Biochemist: The target is a PIN domain nuclease, possibly one domain of a longer protein. Target sequence: MRFLLDTHAFLWWMNDNKRLSDTVRFQIIAAEATFVSAATAWEIATKFRLGKLPEAAAFAHELPARIEAVGFNELAVTVAHGQLAGELHGAPADPFDRMLIAQARLEGLTLISNEALFDMHGIDRLW

Biochemist: The binder is an antibody Fv, a heavy chain (HC) and a light chain (LC), each numbered straight through from its first residue. Starting sequence: VH: EVQLVESGGGLVQPGGSLRLSCAASEITFEDSFLRWVRQAPGKGLEWVSDIFESDSTVYADSVKGRFSISRDNSKNTMYLQMSDLRAEDTAVYYCARFDFDPDKPSQVWGQGTTVTVSS VL: DIQMTQSPASLSASVGDRVTISCQASQDIRSYLNWYQHKPGRAPKLLIFDASSLQTGVPSRFSGSGSGTHFTLTISSLQPEDIATYYCLQFYDLLVTFGGGTKVEIK

Predicted starting complex, target first:
């Protein structure tokens, strides 16, 4: 399986936080590939600069290097991703979440997320 | 205007315990991290502790092992449990809430509650 | 721990004067520094975030500058209501630290 991490799942992986269960961690370790979106990097850098995400301090300053070090792959944002994210009907309103949903659909990735709301958009979600 | 209200301060003897509360009205704590900051008499501001959305916590070295931050989102309340209190813990304690939304006001602060550690 | 050194510890100036307060970090913290105003009996008030961004509702006479290890807070024309102690705070590290403060008084 090929995964896309939502921002919380990425944060909890990087901080070894138990909200990301051992079962999900095993699935990520066993996966063919795990992706981190450029949208997640944008979200983390924005919230950290605003002083709103202090728990990212250990990795926010070197995101490309830290993503590579843990064996994850970067996922670029395309125009098609942006268009679909804008066209989604209904919740969520958060543009970063909408981008992750769009990327999971268009790239055929399973989204690692605890947000059951995202299921309404026809994605595969693991939690 | 959204405000935070600290309570639970008072006079306590060295080695004693005290629990501070920080309550919000008209806002939630679910999409935020929360912070305690203190100011001892005649001193500057000192960061004490943070609690993140995940309930992970971090503490200043001066209070680590003696203070415990927690929250109950169903009551919109954060707590600071202080144990083994020392004279140098005498201060005004402020709570603060930091919103995750980059389009919202970044911080809301309380007016402080006073803790005095004295025989 | 990242140590934050403010200077001066106190200053006196006349109404209308330009006031500059310095903050130096013990290591590169990029732009991850806030400035706070604190008056006795009141909550701390955020003035400047991300080294140079003015918080909503803060008068434009306040400005911040710097990056790396050297930062300044400037009040372009000191007003009587600006009597307070000013603090820098770094949030580059999980262990957040304040500077020692600068007390500003009117002559």
């Amino acid at each position: 399986m090929r995964f896309l991490l939502d921002t919380h799942a990425f944060l909890w992986w990087m901080n070894d936080n138990k909200r990301l269960s051992d079962t999900v961690r095993f699935q990520i370790i066993a996966a063919e590939a795990t992706f981190v979106s450029a949208a997640t990097a944008w979200e983390i850098a924005t919230k950290f600069r605003l002083g709103k995400l202090p728990e990212a301090a250990a990795f926010a300053h070197e995101l490309p290097a830290r993503i590579e070090a843990v064996g994850f792959n970067e996922l670029a944002v395309t125009v098609a991703h942006g268009q679909l994210a804008g066209e989604l009907h209904g919740a969520p309103a958060d543009p970063f979440d909408r981008m992750l949903i769009a990327q999971a659909r268009l790239e055929g990735l399973t989204l690692i997320s605890n947000e059951a709301l995202f299921d309404m958009h026809g994605i595969d979600r693991l939690w | 205007e959204v405000q935070l209200v600290e309570s639970g301060g008072g006079l306590v003897q060295p080695g004693g315990s005290l629990r501070l509360s920080c309550a919000a009205s008209e806002i939630t704590f679910e999409d935020s991290f929360l912070r305690w900051v203190r100011q001892a008499p005649g001193k500057g501001l000192e960061w004490v502790s943070d609690i993140f959305e995940s309930d992970s916590t971090v503490y200043a070295d001066s209070v680590k092992g003696r203070f415990s931050i927690s929250r109950d989102n169903s009551k919109n309340t954060m707590y600071l449990q202080m144990s083994d209190l020392r004279a140098e813990d005498t201060a005004v304690y402020y709570c603060a809430r930091f919103d995750f939304d980059p389009d919202k006001p970044s911080q809301v602060w309380g007016q402080g509650t006073t803790v005095t550690v004295s025989s | 721990d990242i140590q934050m050194t403010q200077s001066p510890a106190s200053l006196s100036a006349s109404v209308g004067d330009r006031v500059t307060i310095s903050c130096q970090a013990s290591q590169d913290i990029r732009s991850y520094l806030n400035w706070y105003q604190h008056k006795p009996g009141r909550a701390p008030k955020l003035l400047i975030f991300d080294a140079s961004s003015l918080q909503t509702g803060v008068p434009s006479r306040f400005s911040g500058s710097g990056s790396g290890t050297h930062f300044t807070l400037t009040i372009s024309s000191l007003q009587p209501e600006d009597i307070a102690t000013y603090y820098c705070l770094q949030f580059y590290d999980l262990l957040v630290t304040f500077g020692g403060g600068t007390k500003v008084e009117i002559k």

Biochemist: How does this design sit on the target?

Structural biologist: Nothing here has been tested at the bench; the structures and the effects of the edits are all model predictions. In the starting model, HC F33 lies against the target's K52 and P54, and HC F52 covers the target's P54 and E55. The rest of CDR-H2 is polar: E53 hydrogen-bonds to the target's H8, S54 and S56 to its N17, and D55 forms a salt bridge with its R19. In CDR-H3, F100 rests on the target's K52, while D99 and D101 hydrogen-bond to that lysine through their backbones. On the light chain, Y32 touches the target's F48, R49 and H61, F49 meets L50, D50 pairs with R49, F91 covers F48, R49 and G51, and Y92 contacts H61.

Biochemist: Start in CDR-H2, with HC S54D. What does that edit do to the parent sequence?

Structural biologist: Computed binding goes down sharply, so the parent sequence stays as it is. S54 hydrogen-bonds to the target's N17, and the model can't place D54 reliably enough to say what replaces that contact. A likely reason is that aspartate brings charge and extra size to a spot that holds a small, neutral side chain.

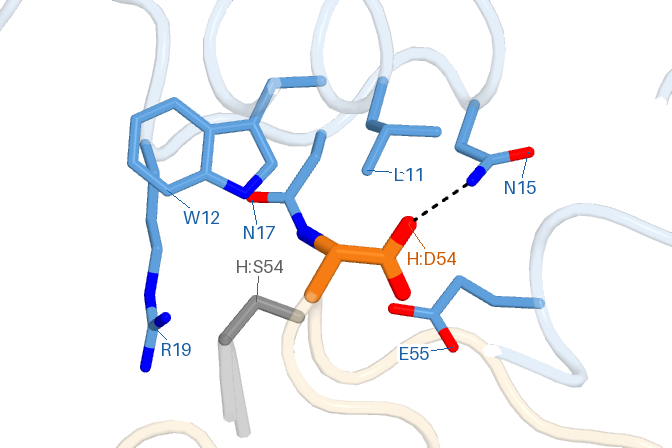
HC S54D with target residues L11, W12, N15, N17, R19 and E55; the old side chain is gray, the new one orange and the target's residues blue. Here and below, any dashes link polar atoms that lie close in one sampled model; the text goes by what most predictions agree on, which may be fewer bonds.

Biochemist: Next, a double mutant, HC F33W/LC R30S, with one edit in CDR-H1 and the other in CDR-L1.

Structural biologist: Again a large drop in computed binding, and neither edit is kept. F33 sits on the target's K52 and P54, whereas R30 only grazes H61. The mutant has no dependable modelled pose, so its contacts can't explain the result. Tryptophan's extra bulk may be the problem, but this pair can't show which edit is to blame.

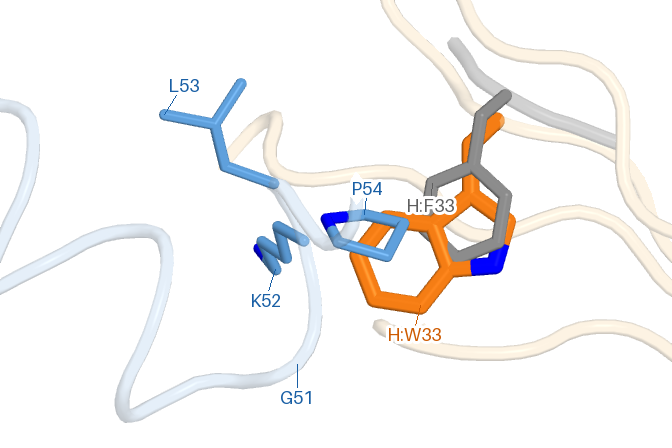
HC F33W, laid onto the earlier design's pose, with target residues G51, K52, L53 and P54.

Biochemist: Then take HC F33W alone, on the same parent sequence.

Structural biologist: Computed binding still goes down by a large margin, and F33 stays. So tryptophan at 33 is enough for a big predicted loss by itself, while the effect of LC R30S remains unknown. The pose is too uncertain to read contacts from, but the larger ring plausibly fits poorly where phenylalanine meets the target's K52 and P54.

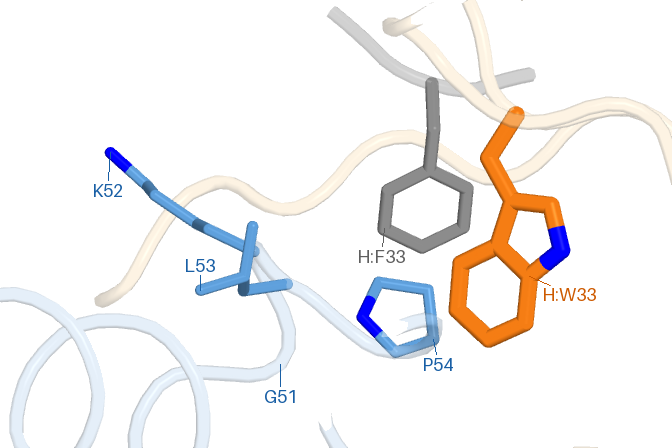
HC F33W as a single edit, with target residues G51, K52, L53 and P54.

Biochemist: What about HC F52Y/LC F91R, which pairs an edit in CDR-H2 with one in CDR-L3?

Structural biologist: Computed binding goes up, and both edits join the parent sequence. Y52 keeps the old contacts with the target's P54 and E55. R91 changes more: F91 lay against F48, R49 and G51, while the arginine side chain hydrogen-bonds to the backbone of F48 and R49 and still touches G51. Nearby, HC E53 swaps its bond to the target's H8 for a salt bridge with R19, and HC S54 gains a hydrogen bond to E55. The new polar contacts probably help, though the two edits can't be credited separately.

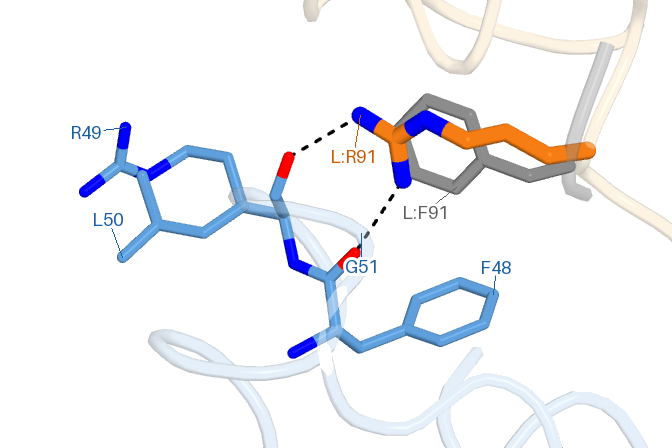
LC F91R with target residues F48, R49, L50 and G51.

Biochemist: From that new parent sequence, try HC Y52L/D99Y, in CDR-H2 and CDR-H3.

Structural biologist: That one goes down in computed binding, and both edits are dropped. L52 still touches the target's P54 and E55, but Y99 loses the backbone hydrogen bond that D99 makes to K52. HC E53 gives up R19 and returns to H8, and HC S54 loses E55. HC F100 does gain contact with the target's T46 and L50. My inference is that the added greasy contact doesn't repay the lost polar and charged ones; which edit does the harm is unresolved.

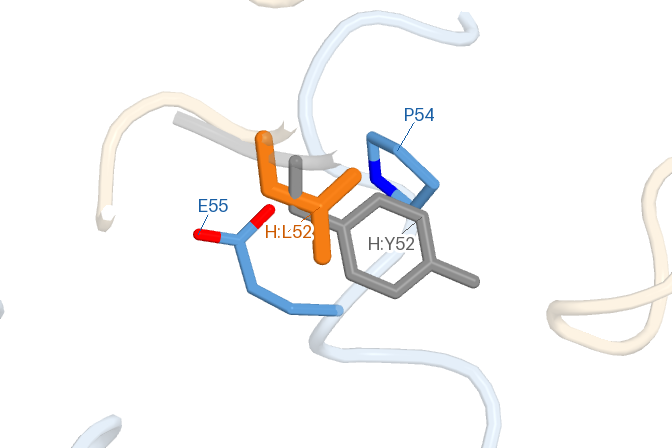
HC Y52L with target residues P54 and E55.

Biochemist: The parent sequence has changed since HC F33W was last considered. Does tryptophan fare differently now?

Structural biologist: Computed binding goes down once more, though less steeply than before, and F33 is retained. This time the pose can be read. The W33 side chain hydrogen-bonds to the backbone of the target's G51 and touches P54, but contact with K52 is gone. Elsewhere, HC E53 loses its salt bridge with R19, HC D101 its backbone bond to K52, and LC R91 its contact with G51. The bulkier ring probably gains its own bond at the neighbors' expense.

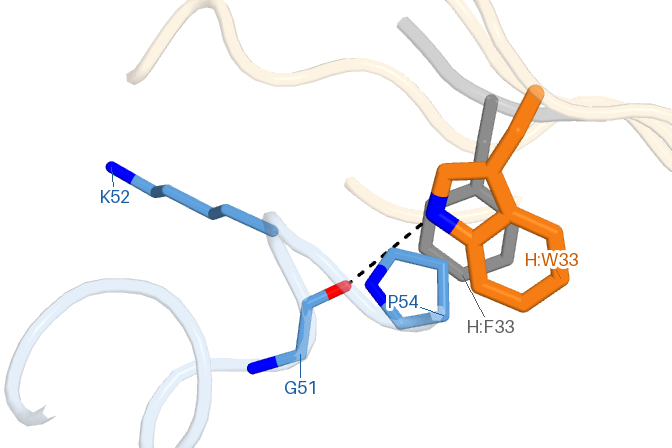
HC F33W in the newer parent sequence, with target residues G51, K52 and P54.

Biochemist: Now HC E53S, a shorter and uncharged side chain in CDR-H2.

Structural biologist: Down again in computed binding, so E53 remains. In the parent sequence, E53 meets the target's R19 twice, with a backbone hydrogen bond and a side-chain salt bridge. S53 keeps only the backbone bond. HC S54 also loses its bond to the target's E55, and HC D101 its bond to K52. Losing a negative charge beside an arginine is the simplest explanation.

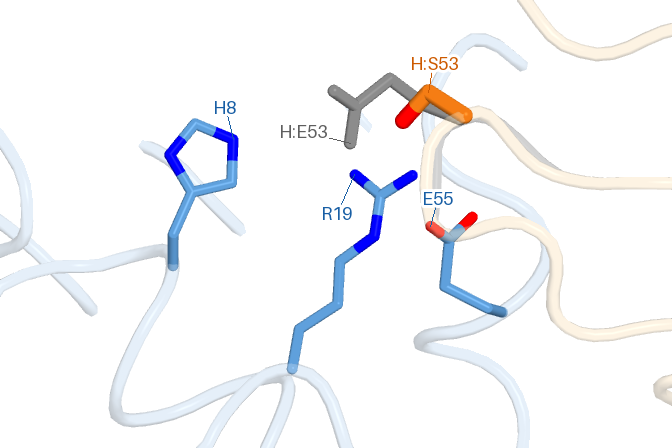
HC E53S with target residues H8, R19 and E55.

Biochemist: Consider HC F33V/LC R30K, a smaller side chain in CDR-H1 and a conserved charge in CDR-L1.

Structural biologist: The model predicts a steep fall in binding, and the parent sequence is unchanged. F33 touches the target's K52 and P54, and R30 just brushes H61; neither replacement is placed with confidence. Valine has no aromatic ring and covers less surface, which may matter, but the edits weren't separated.

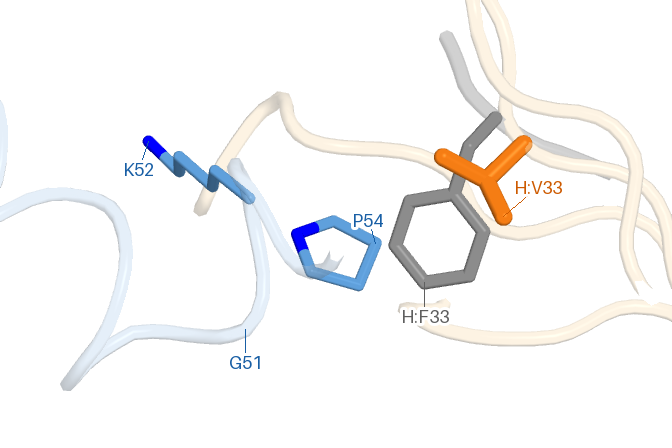
HC F33V with target residues G51, K52 and P54.

Biochemist: Back to CDR-H2 for HC Y52H, which keeps a ring but makes it smaller and more polar.

Structural biologist: Computed binding goes down, and Y52 is kept. H52 still reaches the target's E55 but no longer touches P54, and HC S56 loses its hydrogen bond to N17. Histidine's smaller, more polar ring probably covers the proline less well than tyrosine does.

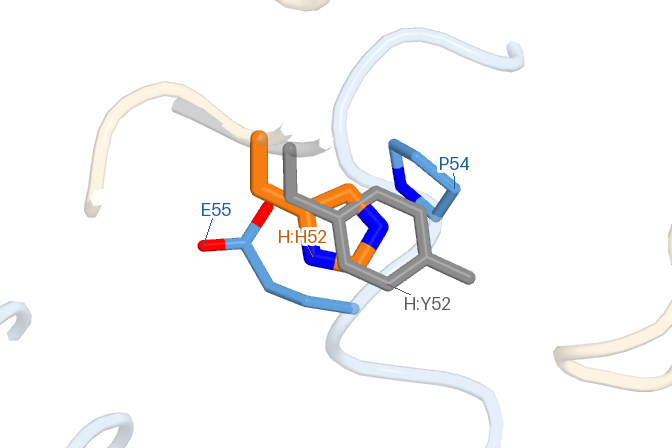
HC Y52H with target residues P54 and E55.

Biochemist: How about HC E53R/LC R91L, which adds a positive charge in CDR-H2 and removes one in CDR-L3?

Structural biologist: A large loss of computed binding, and neither edit goes forward. The parent's E53 pairs with the target's R19, while the R91 side chain bonds to the backbone of F48 and R49. The modelled pose is too unsure to show what becomes of either. Putting arginine opposite the target's arginine should be unfavorable, but leucine's share of the loss can't be told.

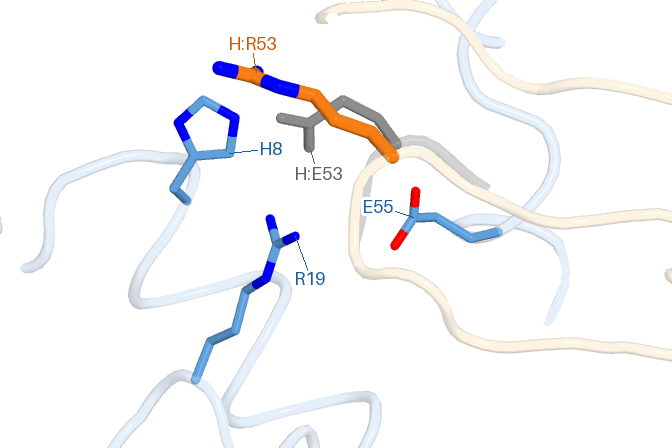
HC E53R, laid onto the earlier design's pose, with target residues H8, R19 and E55.

Biochemist: One position along, HC S54K puts a long, positively charged side chain in CDR-H2.

Structural biologist: Computed binding drops heavily, and S54 stays. In the parent sequence it hydrogen-bonds to the target's E55 and, through its backbone, to R19. K54 has no trustworthy placement. Lysine might have been expected to suit E55, yet aspartate also fared badly here, so size and charge together look like the likelier problem than the sign of the charge.

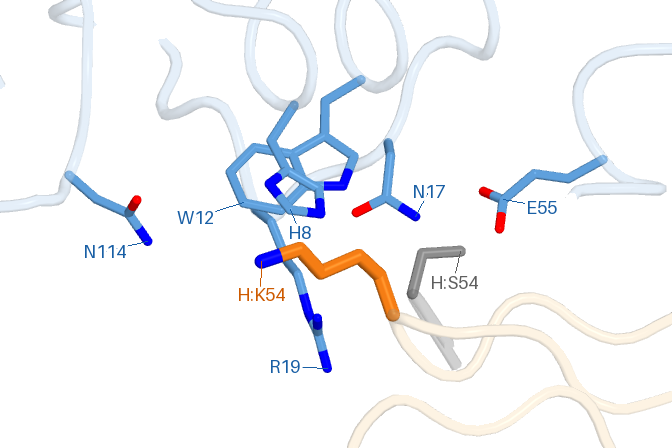
HC S54K, laid onto the earlier design's pose, with target residues H8, W12, N17, R19, E55 and N114.

Biochemist: Next is HC F100W/LC D50N, a larger ring in CDR-H3 and a lost charge in CDR-L2.

Structural biologist: Predicted binding falls a long way, and both edits are rejected. In the parent sequence F100 now rests on the target's K47 and L53, and D50 touches R49. The mutant's contacts can't be read with confidence. Removing a negative charge beside R49 could hurt, as could the bulkier ring, and nothing here separates them.

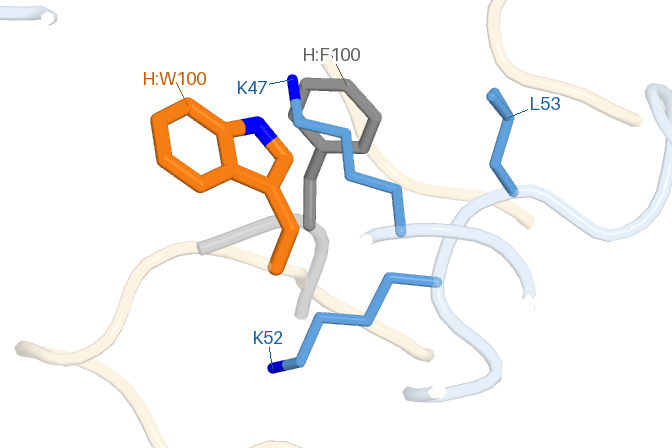
HC F100W with target residues K47, K52 and L53.

Biochemist: And HC E53V/D99V, which replaces two acidic residues, one in CDR-H2 and one in CDR-H3?

Structural biologist: Computed binding goes far down, leaving the parent sequence as it was. E53 has its two links to the target's R19, and D99 a backbone hydrogen bond to K52. Neither valine is placed reliably. Loss of the charge facing R19 fits what E53S showed, but the contribution of D99V is unknown.

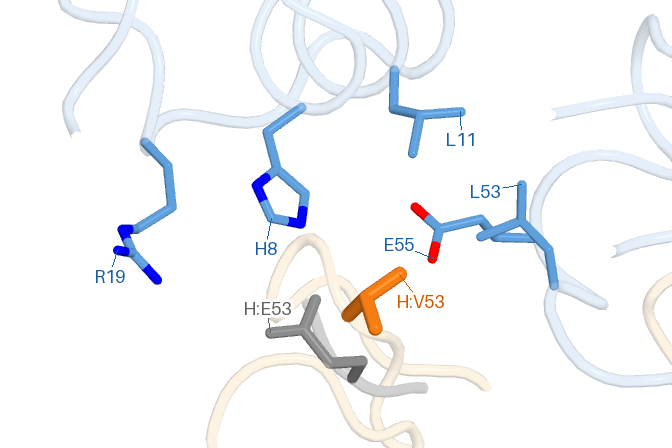
HC E53V with target residues H8, L11, R19, L53 and E55.

Biochemist: Staying in CDR-H3, HC P102D trades a proline for a negative charge.

Structural biologist: Up goes computed binding, and D102 enters the parent sequence. P102 touches the target's K47, but D102 itself has no lasting contact. The gains come from its neighbors: HC D103 forms a salt bridge with K52 and touches L50, and HC F100 reaches G51. There are costs too: HC F33 loses K52, HC D101 its backbone bond to K52, and LC D50 its contact with R49. The new charge pair at K52 probably helps, though the contacts don't show why D102 brings it about.

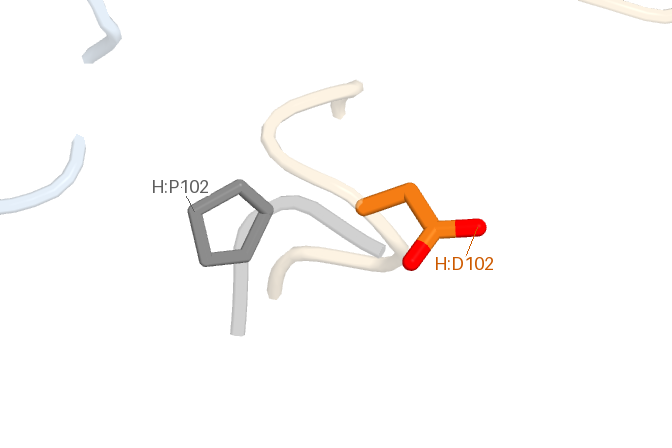
HC P102D, with the old binder laid onto the new pose; no target residue is close enough to be drawn.

Biochemist: With D102 in place, what follows from HC K104T, two residues further along?

Structural biologist: Computed binding goes down, and K104 is kept. K104 has no steady contact of its own, and T104 actually gains a backbone hydrogen bond to the target's K52. But HC D103 loses both its salt bridge with K52 and its contact with L50. HC F100 moves from G51 to K47, while LC R30 gains a bond to the backbone of H61 and LC D50 regains R49. Losing the D103 charge pair probably outweighs these gains.

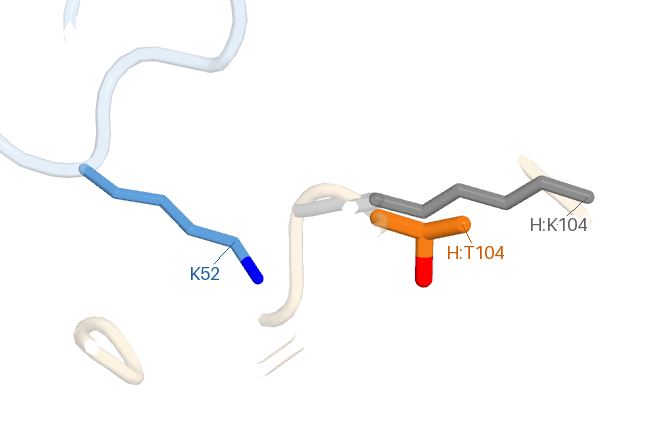
HC K104T, with the old binder laid onto the new pose, and target residue K52.

Biochemist: Then HC F33L/LC Y32L, which puts leucine in place of an aromatic residue on each chain.

Structural biologist: The predicted loss is large, and both aromatics stay. F33 touches the target's P54, and Y32 lies against F48, R49 and H61. Neither leucine has a dependable position in the model. Losing two flat rings is a reasonable explanation, but the damage can't be divided between them.

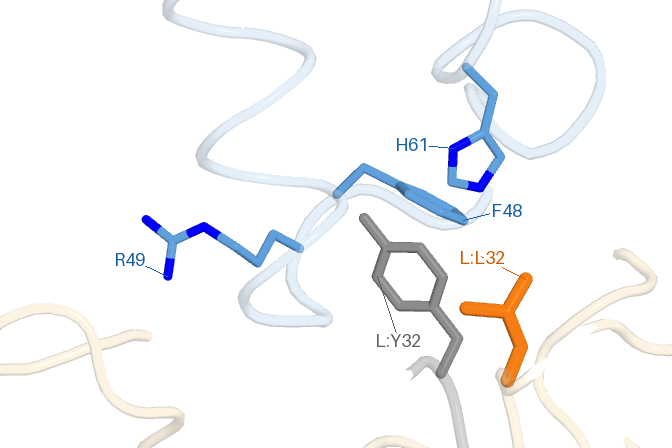
LC Y32L with target residues F48, R49 and H61.

Biochemist: And HC F33I/E53Y, in CDR-H1 and CDR-H2?

Structural biologist: Computed binding goes sharply down, and neither edit is adopted. I33 touches the target's K52 as well as P54, so contact there isn't lost. Y53, however, gives up the backbone bond to R19 and lies against H8. HC F100 leaves G51 and K52 for K47, and HC D103 loses L50, though LC D50 regains R49 and LC R91 regains G51. Losing the acidic residue near R19 may contribute, but the edits came together.

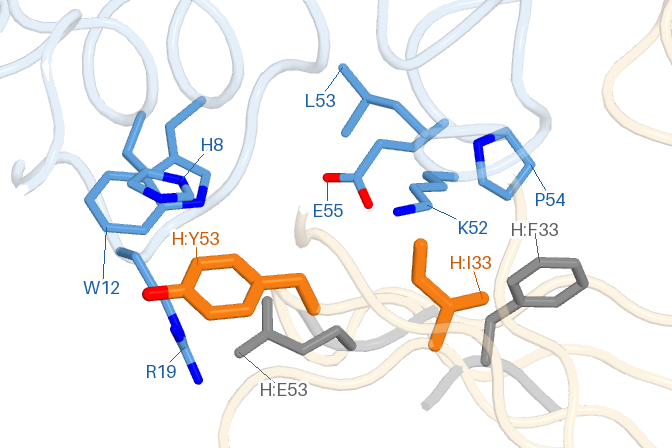
HC F33I/E53Y with target residues H8, W12, R19, K52, L53, P54 and E55.

Biochemist: Which sequence is best overall?

Structural biologist: The parent sequence as it now stands, which is the start plus HC F52Y, LC F91R and HC P102D. Its computed binding is far above the starting design's, with moderate confidence in the modelled interface. Final sequence: VH: EVQLVESGGGLVQPGGSLRLSCAASEITFEDSFLRWVRQAPGKGLEWVSDIYESDSTVYADSVKGRFSISRDNSKNTMYLQMSDLRAEDTAVYYCARFDFDDDKPSQVWGQGTTVTVSS VL: DIQMTQSPASLSASVGDRVTISCQASQDIRSYLNWYQHKPGRAPKLLIFDASSLQTGVPSRFSGSGSGTHFTLTISSLQPEDIATYYCLQRYDLLVTFGGGTKVEIK

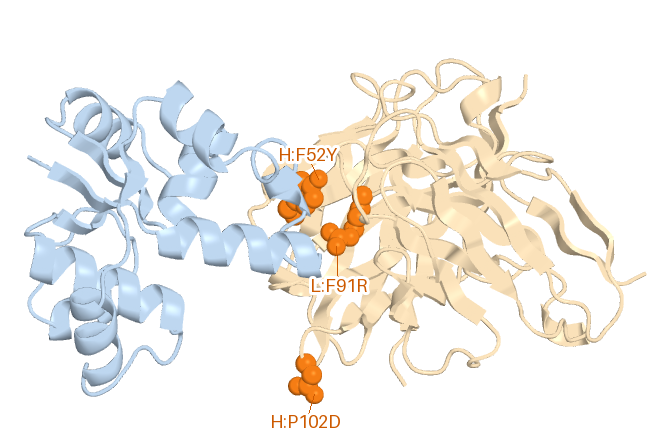
The whole final complex, with the target pale blue, the binder pale orange and the side chains that differ from the start shown as orange spheres.

Biochemist: So what does this target want from a binder?

Structural biologist: The predictions favor an aromatic, polar and acidic mix. At HC 33, keep phenylalanine against the target's P54: tryptophan loses every time, and valine, leucine and isoleucine appear only in losing pairs. At HC 52, tyrosine suits P54 and E55; histidine is worse, and leucine lost alongside another edit.

HC 53 should stay glutamate near the target's R19. Serine alone is worse, and arginine, valine and tyrosine all lost in pairs. HC 54 should be small and neutral, since aspartate and lysine each cost a lot alone. HC D55, paired with R19, and HC S56, bonded to N17, were never varied, so keeping them is the cautious choice.

In CDR-H3, the predictions favor D102 and K104, with D103 free to pair with the target's K52. Edits at D99 and F100 were tried only in losing pairs, so their own effects are open.

On the light chain, R91 reaches the backbone of F48 and R49, and Y32 offers an aromatic face to F48, R49 and H61. Both look worth keeping, though neither was tested alone. Above all, avoid extra bulk at HC 33, charge at HC 54 and the loss of the acidic residue at HC 53.